# Designing a minibinder for the ATP synthase epsilon chain

The binder covers a largely hydrophobic face of β-strands, bordered by loops with acidic side chains, on the ATP synthase epsilon chain from Micrococcales. It is a helical protein of 89 residues that meets this surface with its second and third helices.

Target sequence: MSTLQVELVAADRKVWEGPANQVSARSIDGDLGILPGHQPILAVLVQGEVRIHHDGTVGTAVIDNGFLSVNKDVVTIVAEDVDASKLGA

Starting binder: SARKELKKAVKKVLSKKELNTIPEILAYLMAKVYYKILERLEKAEGEPEKEEERKDLLRIFAKQIEMFLEEVGDEDMEKVASLIKKVAQ

Here is the predicted structure of the unmutated complex.
Amino acid sequence: MSTLQVELVAADRKVWEGPANQVSARSIDGDLGILPGHQPILAVLVQGEVRIHHDGTVGTAVIDNGFLSVNKDVVTIVAEDVDASKLGA
Amino acid sequence: SARKELKKAVKKVLSKKELNTIPEILAYLMAKVYYKILERLEKAEGEPEKEEERKDLLRIFAKQIEMFLEEVGDEDMEKVASLIKKVAQ
Repeated sequence: MSTLQVELVAADRKVWEGPANQVSARSIDGDLGILPGHQPILAVLVQGEVRIHHDGTVGTAVIDNGFLSVNKDVVTIVAEDVDASKLGA
Repeated sequence: SARKELKKAVKKVLSKKELNTIPEILAYLMAKVYYKILERLEKAEGEPEKEEERKDLLRIFAKQIEMFLEEVGDEDMEKVASLIKKVAQ
């Protein structure tokens, strides 16, 4: 059983961090789905939802522009502004 | 000062390039977020807890620049990366 370690970071705060089974987001090249074991990537994100699947639930944040990195199961999502009203602390 | 030099280096990235390729878009987006963090760090002078929070954000972002530089040679971003380490100490 493997998990991702996720950091969702805005310019003013770290919005969320924790383990997750899957992260999905909209990249400039299309929809992106990250599972444990994913190859390293650094991707440009466009306006849209970021979904974090963790512990049987799905947390959702809305971002403007940003970027996402994956390396060794650490997923870091960075955006200038994040609306995390539907994402648990 | 290292903060002044970092802000200048980030501004150079923001001002110079046409955004025609994914690496150019990534560098621009990274620089946008870094600049906003630096403005907030300046406003937090004299408030040690807030300064440390903003430095933590810079440390997270330093990981992203390192991934970027592994794939793309970019002297301007190399300078940003080195200065972030100084500022985030």

All structures and outcomes here are computed predictions, not measurements. Each round makes substitutions in the parent sequence, meaning the best binder so far.

## Round 1

Problem: Valine 33 to methionine comes with phenylalanine 68 to valine. Binder Val33 touches target Ala11, Val78 and Glu80, and binder Phe68 touches target Leu42. Should I expect a boost in binding?

Solution: No, expect a decline; the parent sequence stays. Both positions keep their partners and Met33 adds target Ala79, but binder Met30 and Lys36 lose contacts with target Leu42 and Asp81, respectively. Either substitution may unsettle its neighbours.

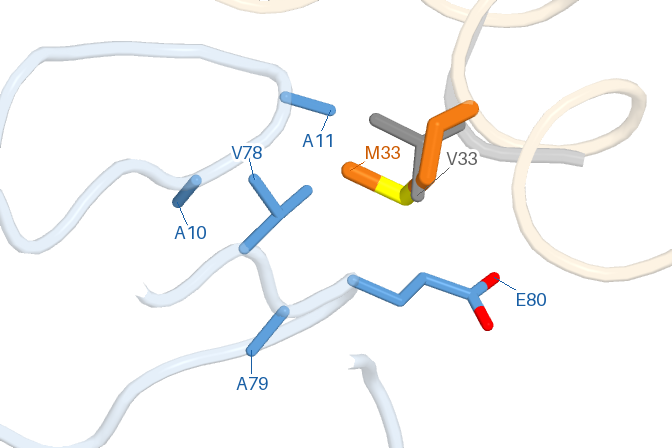
Valine 33 to methionine (old side chain gray, new orange), with target Ala11, Val78, Ala79 and Glu80 in blue. Only one of the repeated predictions is pictured each time, with dashes for its possible hydrogen bonds; the text follows the consensus of the predictions, so the two can differ.

## Round 2

Problem: Binder Phe61, in helix 3, rests against target Val9 and Val78. Is predicted binding lost with phenylalanine 61 to valine?

Solution: No, it's gained, and Val61 enters the parent sequence. It only grazes target Val78, while binder Ile22 gains target Val44 and binder Leu57 gains target Lys14. The smaller side chain may let the helices settle better.

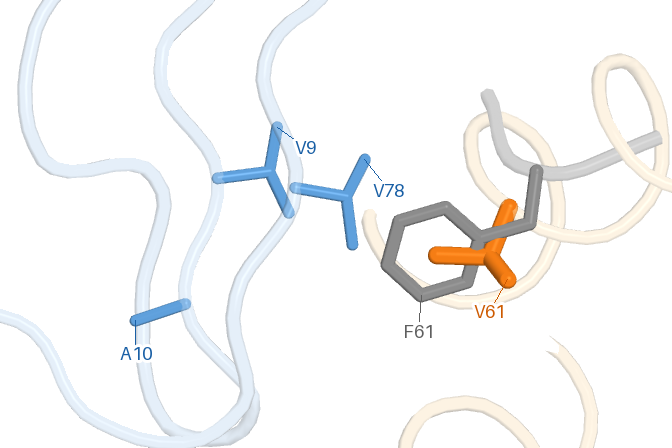
Phenylalanine 61 to valine, beside target Val9, Ala10 and Val78.

## Round 3

Problem: Binder Gln64, in helix 3, touches target Phe67 and Thr76 and hydrogen-bonds to Ser69. State whether glutamine 64 to leucine is favourable or unfavourable for predicted binding.

Solution: Unfavourable, so it is dropped. Leucine touches all three partners but cannot form the hydrogen bond, which probably contributes to the decline.

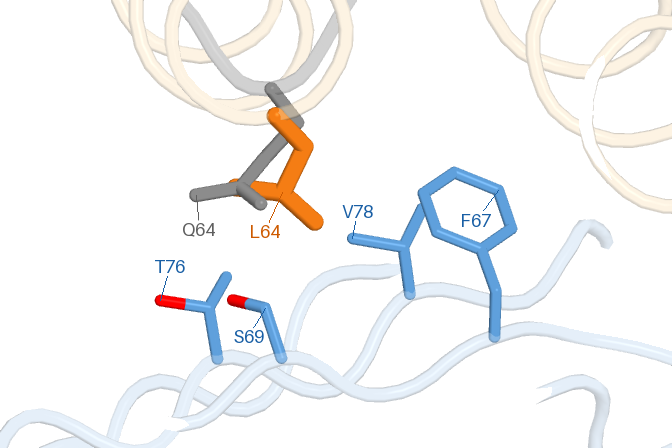
Glutamine 64 to leucine, with target Phe67, Ser69 and Thr76.

## Round 4

Problem: Glutamine 64 to histidine and phenylalanine 68 to leucine alter partners of target Ser69 and Leu42, respectively. Should I expect them to boost binding?

Solution: No, expect a steep decline; neither is kept. His64 retains glutamine's contacts, including the hydrogen bond, while Leu68 scarcely reaches target Leu42. These contacts do not explain so large a loss.

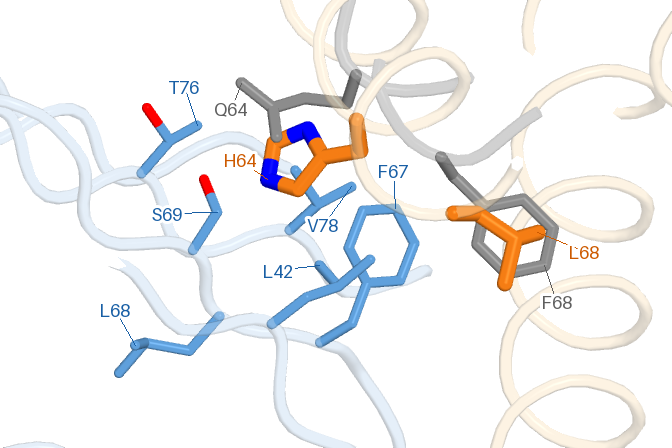
Glutamine 64 to histidine and phenylalanine 68 to leucine, near target Leu42, Phe67 and Ser69.

## Round 5

Problem: Binder Lys36 and Phe68 touch target Ala11 and Leu42, respectively. Is modelled binding lost with lysine 36 to alanine plus phenylalanine 68 to alanine?

Solution: No, it's preserved, though the parent sequence stays. Ala36 touches target Glu80, and Ala68 just brushes target Leu42. New contacts from binder Leu26 and Val33 to target Phe67 may compensate.

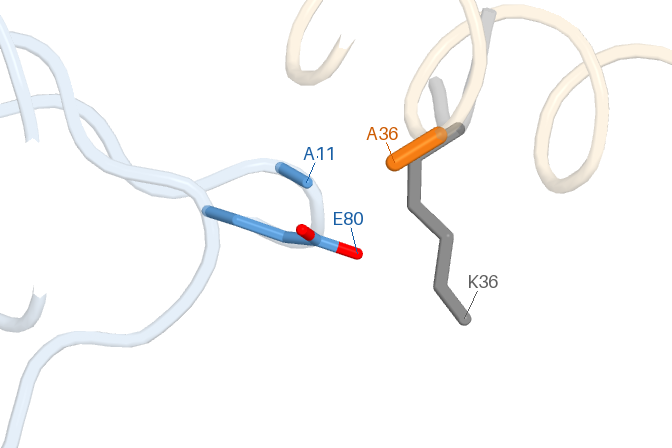
Lysine 36 to alanine, beside target Ala11 and Glu80.

## Round 6

Problem: Binder Leu57 lies against target Asp12, Arg13 and Lys14, and binder Gln64 hydrogen-bonds to target Ser69. State whether leucine 57 to lysine with glutamine 64 to proline is favourable or unfavourable for predicted binding.

Solution: Strongly unfavourable; both are discarded. The binder cannot be placed reliably, so its new contacts are unknown. Proline may disrupt helix 3, and lysine may repel the target's basic residues.

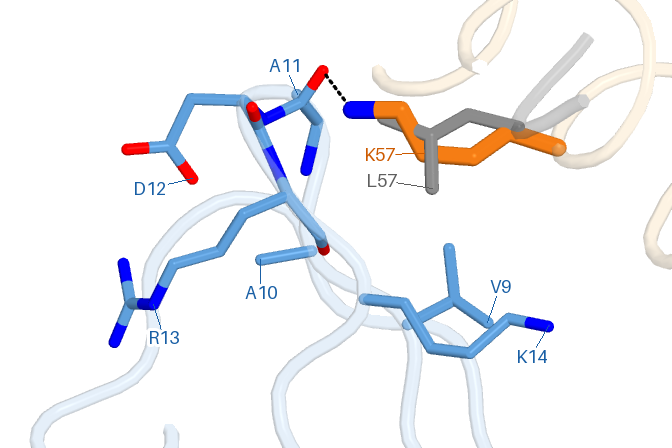
Leucine 57 to lysine, with target Asp12, Arg13 and Lys14.

## Round 7

Problem: Binder Arg40 touches target Asp12, while binder Arg54 has no consistent partner. Should I expect arginine 40 to histidine with arginine 54 to phenylalanine to boost binding?

Solution: Yes, a boost is likely, and both join the parent sequence. Both rings touch target Asp12, and binder Ile22 regains target Ile28. Covering the aspartate's loop from two helices may help, though neither substitution can be credited alone.

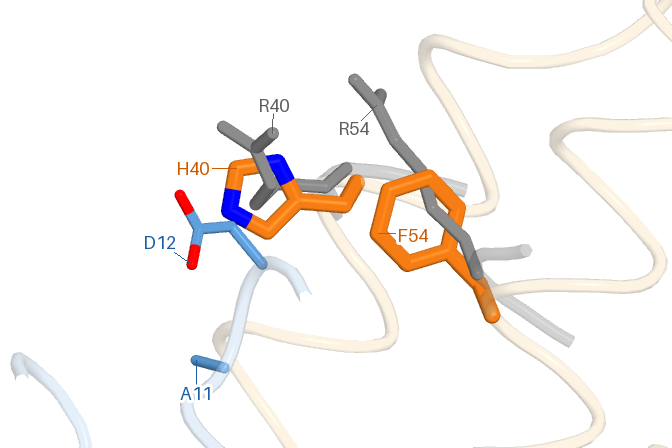
Arginine 40 to histidine and arginine 54 to phenylalanine, near target Ala11 and Asp12.

## Round 8

Problem: In helix 2, Tyr34 makes no lasting target contact and His40 touches target Asp12. Is predicted binding lost with tyrosine 34 to threonine plus histidine 40 to asparagine?

Solution: No, it's gained, and both are carried forward. Asn40 hydrogen-bonds to the backbone of target Ala11, and binder Val33 gains target Phe67. The amide may anchor the loop, although Thr34 could contribute indirectly.

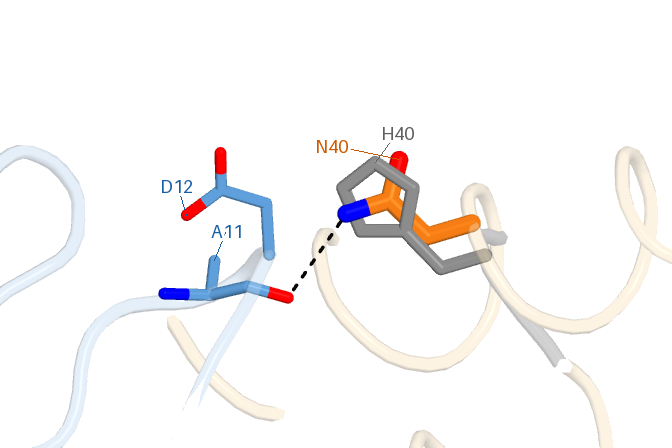
Histidine 40 to asparagine, beside target Ala11 and Asp12.

## Round 9

Problem: Binder Val10, in helix 1, sits away from the target. State whether valine 10 to leucine is favourable or unfavourable for computed binding.

Solution: Neither; it looks neutral and is not adopted. Leucine also stays off the interface, which probably explains the result.

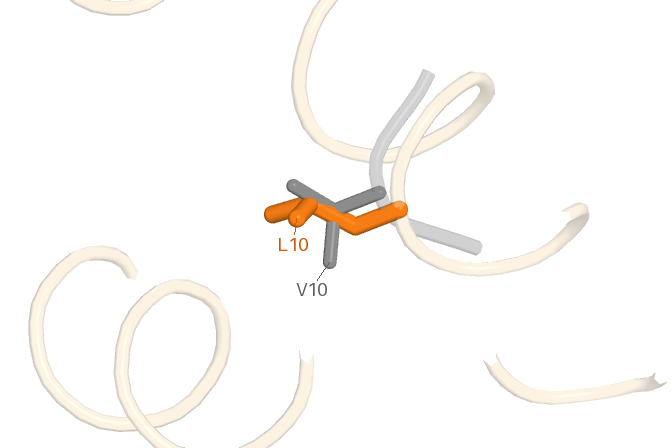
Valine 10 to leucine, with no target residue near enough to draw.

## Round 10

Problem: Binder Ile37 and Phe54 touch target Ala11 and Asp12, respectively. Should I expect isoleucine 37 to leucine with phenylalanine 54 to isoleucine to boost binding?

Solution: No, expect no change; the parent sequence stands. Both contacts persist, and binder Lys50 adds a hydrogen bond to the backbone of target Asp12. Other hydrophobic side chains apparently serve about as well here.

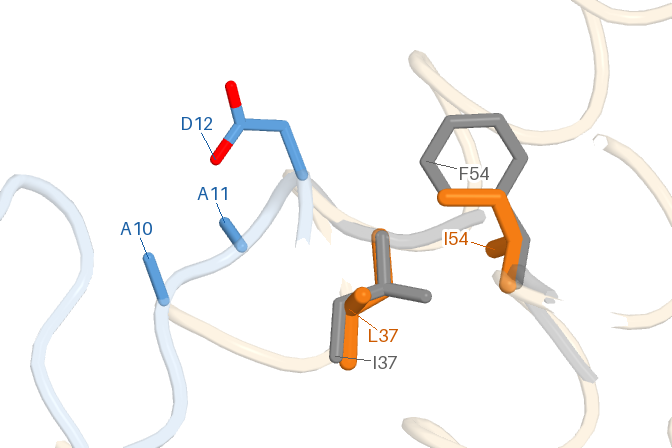
Isoleucine 37 to leucine and phenylalanine 54 to isoleucine, near target Ala11 and Asp12.

## Round 11

Problem: Binder Val33 meets target Ala11, Phe67 and Val78, and binder Phe54 meets target Asp12. Is predicted binding lost with valine 33 to isoleucine plus phenylalanine 54 to isoleucine?

Solution: No, it's preserved, but neither is kept. Ile33 trades target Ala11 for Ala79 and Glu80. Ile54 loses steady contact, while binder Asn40 picks up target Asp12. Gains and losses may cancel.

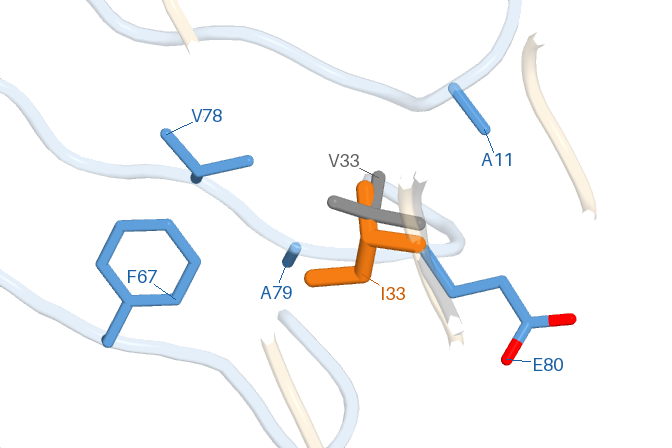
Valine 33 to isoleucine, among target Ala11, Phe67, Val78, Ala79 and Glu80.

## Round 12

Problem: Binder Ile25 touches target Val44, and binder Leu57 spans target Asp12 to Lys14. State whether isoleucine 25 to tryptophan with leucine 57 to tryptophan is favourable or unfavourable for modelled binding.

Solution: Strongly unfavourable; both are dropped. Trp25 hardly meets target Val44, Trp57 exchanges target Asp12 for Val9, and binder Val33 loses target Ala11 and Phe67. One or both bulky rings probably displace the helices.

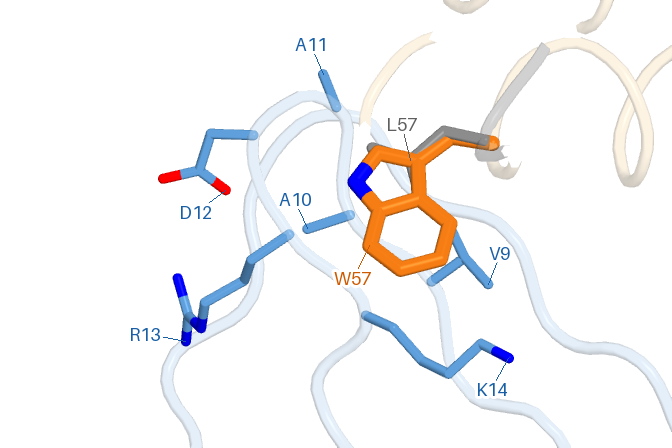
Leucine 57 to tryptophan, with target Val9, Asp12, Arg13 and Lys14.

## Round 13

Problem: Binder Leu57 covers target Asp12 to Lys14, and nearby binder Ile60 rests on target Val9. Should I expect leucine 57 to phenylalanine with isoleucine 60 to asparagine to boost binding?

Solution: No, expect a large decline; the parent sequence stays. Phe57 swaps target Asp12 for Val9, while Asn60 leaves target Val9 and hydrogen-bonds to target Glu7. That bond may not repay the lost hydrophobic packing, or the ring may crowd the site.

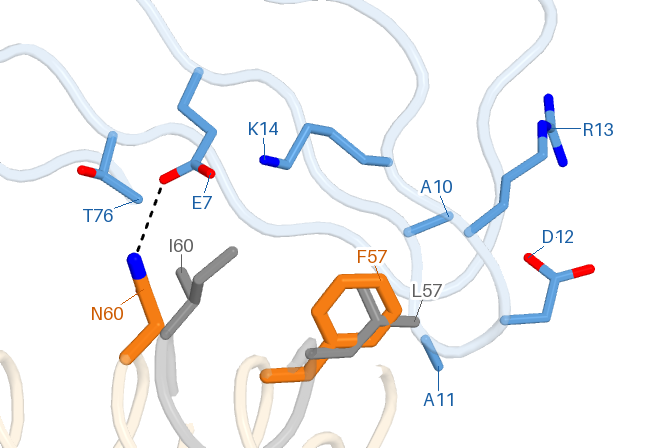
Leucine 57 to phenylalanine and isoleucine 60 to asparagine, near target Glu7, Asp12, Arg13 and Lys14.

## Round 14

Problem: Binder Ile22, early in helix 2, touches target Ile28 and Val44. Is predicted binding lost with isoleucine 22 to methionine?

Solution: No, it's preserved, though isoleucine is retained. Methionine keeps both contacts, and binder Leu29 gains target Val44. This patch seems to accept either hydrophobic shape.

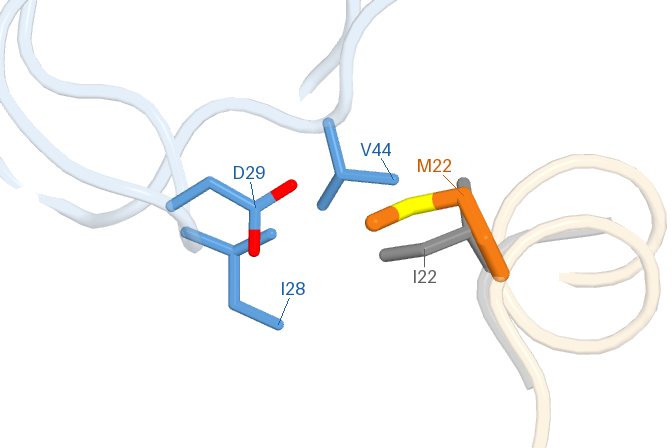
Isoleucine 22 to methionine, beside target Ile28, Asp29 and Val44.

## Round 15

Problem: Binder Leu26 touches target Leu42 and Val44, and binder Met30 touches target Leu42 and Phe67. State whether leucine 26 to tryptophan with methionine 30 to tryptophan is favourable or unfavourable for predicted binding.

Solution: Unfavourable by a wide margin; neither is kept. Trp26 holds its partners, but Trp30 loses target Leu42, and binder Ile22 and Ile25 lose target Val44. The added bulk may lift this end of helix 2.

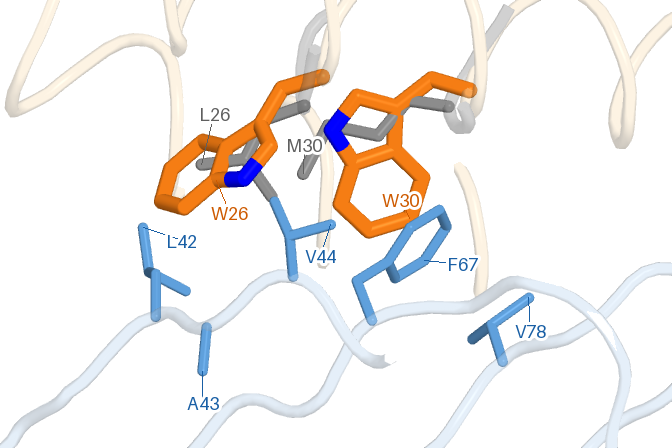
Leucine 26 to tryptophan and methionine 30 to tryptophan, with target Leu42, Val44 and Phe67.

## Round 16

Problem: Binder Phe54 and Met67 touch target Asp12 and Ser69, respectively. Should I expect phenylalanine 54 to leucine with methionine 67 to leucine to boost binding?

Solution: No, expect no change; the parent sequence remains. Leu54 still meets target Asp12, while Leu67 only skims target Ser69 and Asn71, suggesting that methionine's contact matters little.

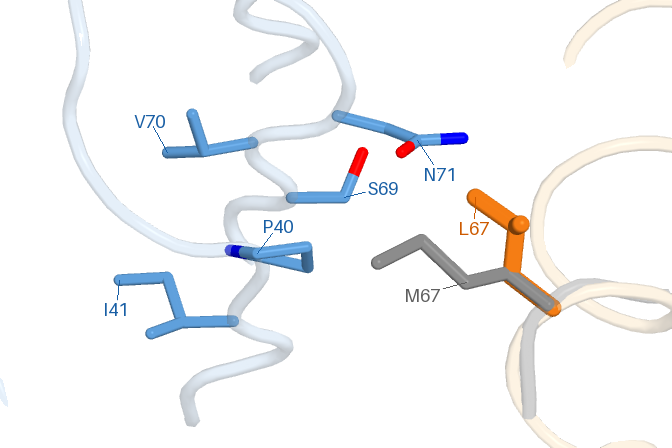
Methionine 67 to leucine, near target Ile41, Ser69 and Asn71.

## Round 17

Problem: Binder Lys11 in helix 1 and Lys79 in helix 4 lack stable target contacts. Is computed binding lost with lysine 11 to glutamate plus lysine 79 to glutamate?

Solution: No, it's preserved, and the parent sequence is unchanged. Neither glutamate engages the target, so the charge reversals are probably too remote to matter.

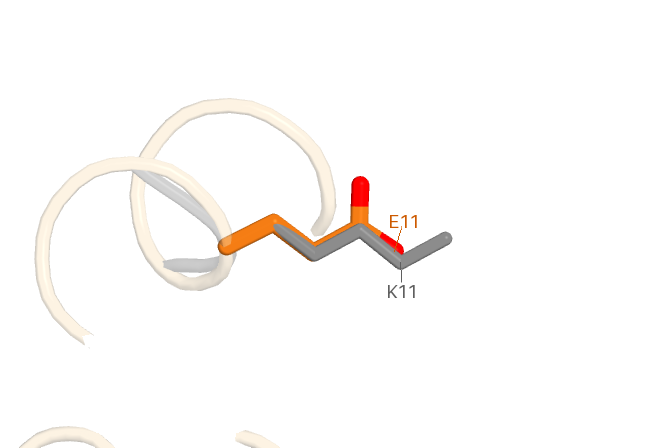
Lysine 11 to glutamate, with no target residue close enough to show.

## What the target wants from a binder

The best design overall is the parent sequence established in round 8: SARKELKKAVKKVLSKKELNTIPEILAYLMAKVTYKILENLEKAEGEPEKEEEFKDLLRIVAKQIEMFLEEVGDEDMEKVASLIKKVAQ

It carries tyrosine 34 to threonine, arginine 40 to asparagine, arginine 54 to phenylalanine and phenylalanine 61 to valine. Its interface is confidently modelled, and its predicted binding is far better than the starting binder's.

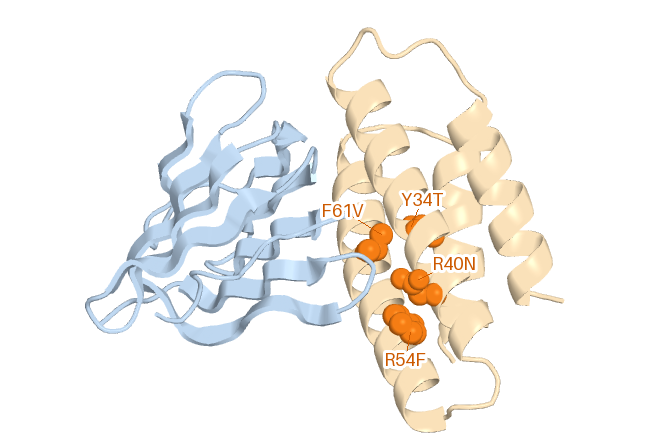
The final complex, with the target pale blue, the binder pale orange and side chains that differ from the start as orange spheres.

The predictions favour moderately sized hydrophobic side chains at binder positions 22, 25, 26, 30 and 33, covering target Ile28, Leu42, Val44, Phe67 and Val78. On helix 3, they favour Leu57 and Ile60 over the target stretch from Val9 to Lys14, valine rather than phenylalanine at 61, and Gln64 hydrogen-bonded to target Ser69.

At the target's Ala11 and Asp12 loop, they favour binder Asn40 bonded to the backbone and a hydrophobic residue at 54, although each arrived with another substitution. The tested positions in helices 1 and 4 appear tolerant.

The predictions argue against replacing binder Gln64, and against tryptophan at 25, 26 or 30, aromatic or charged residues at 57, and a polar residue at 60. Apart from leucine at 64, these warnings come from paired substitutions, so individual blame remains uncertain.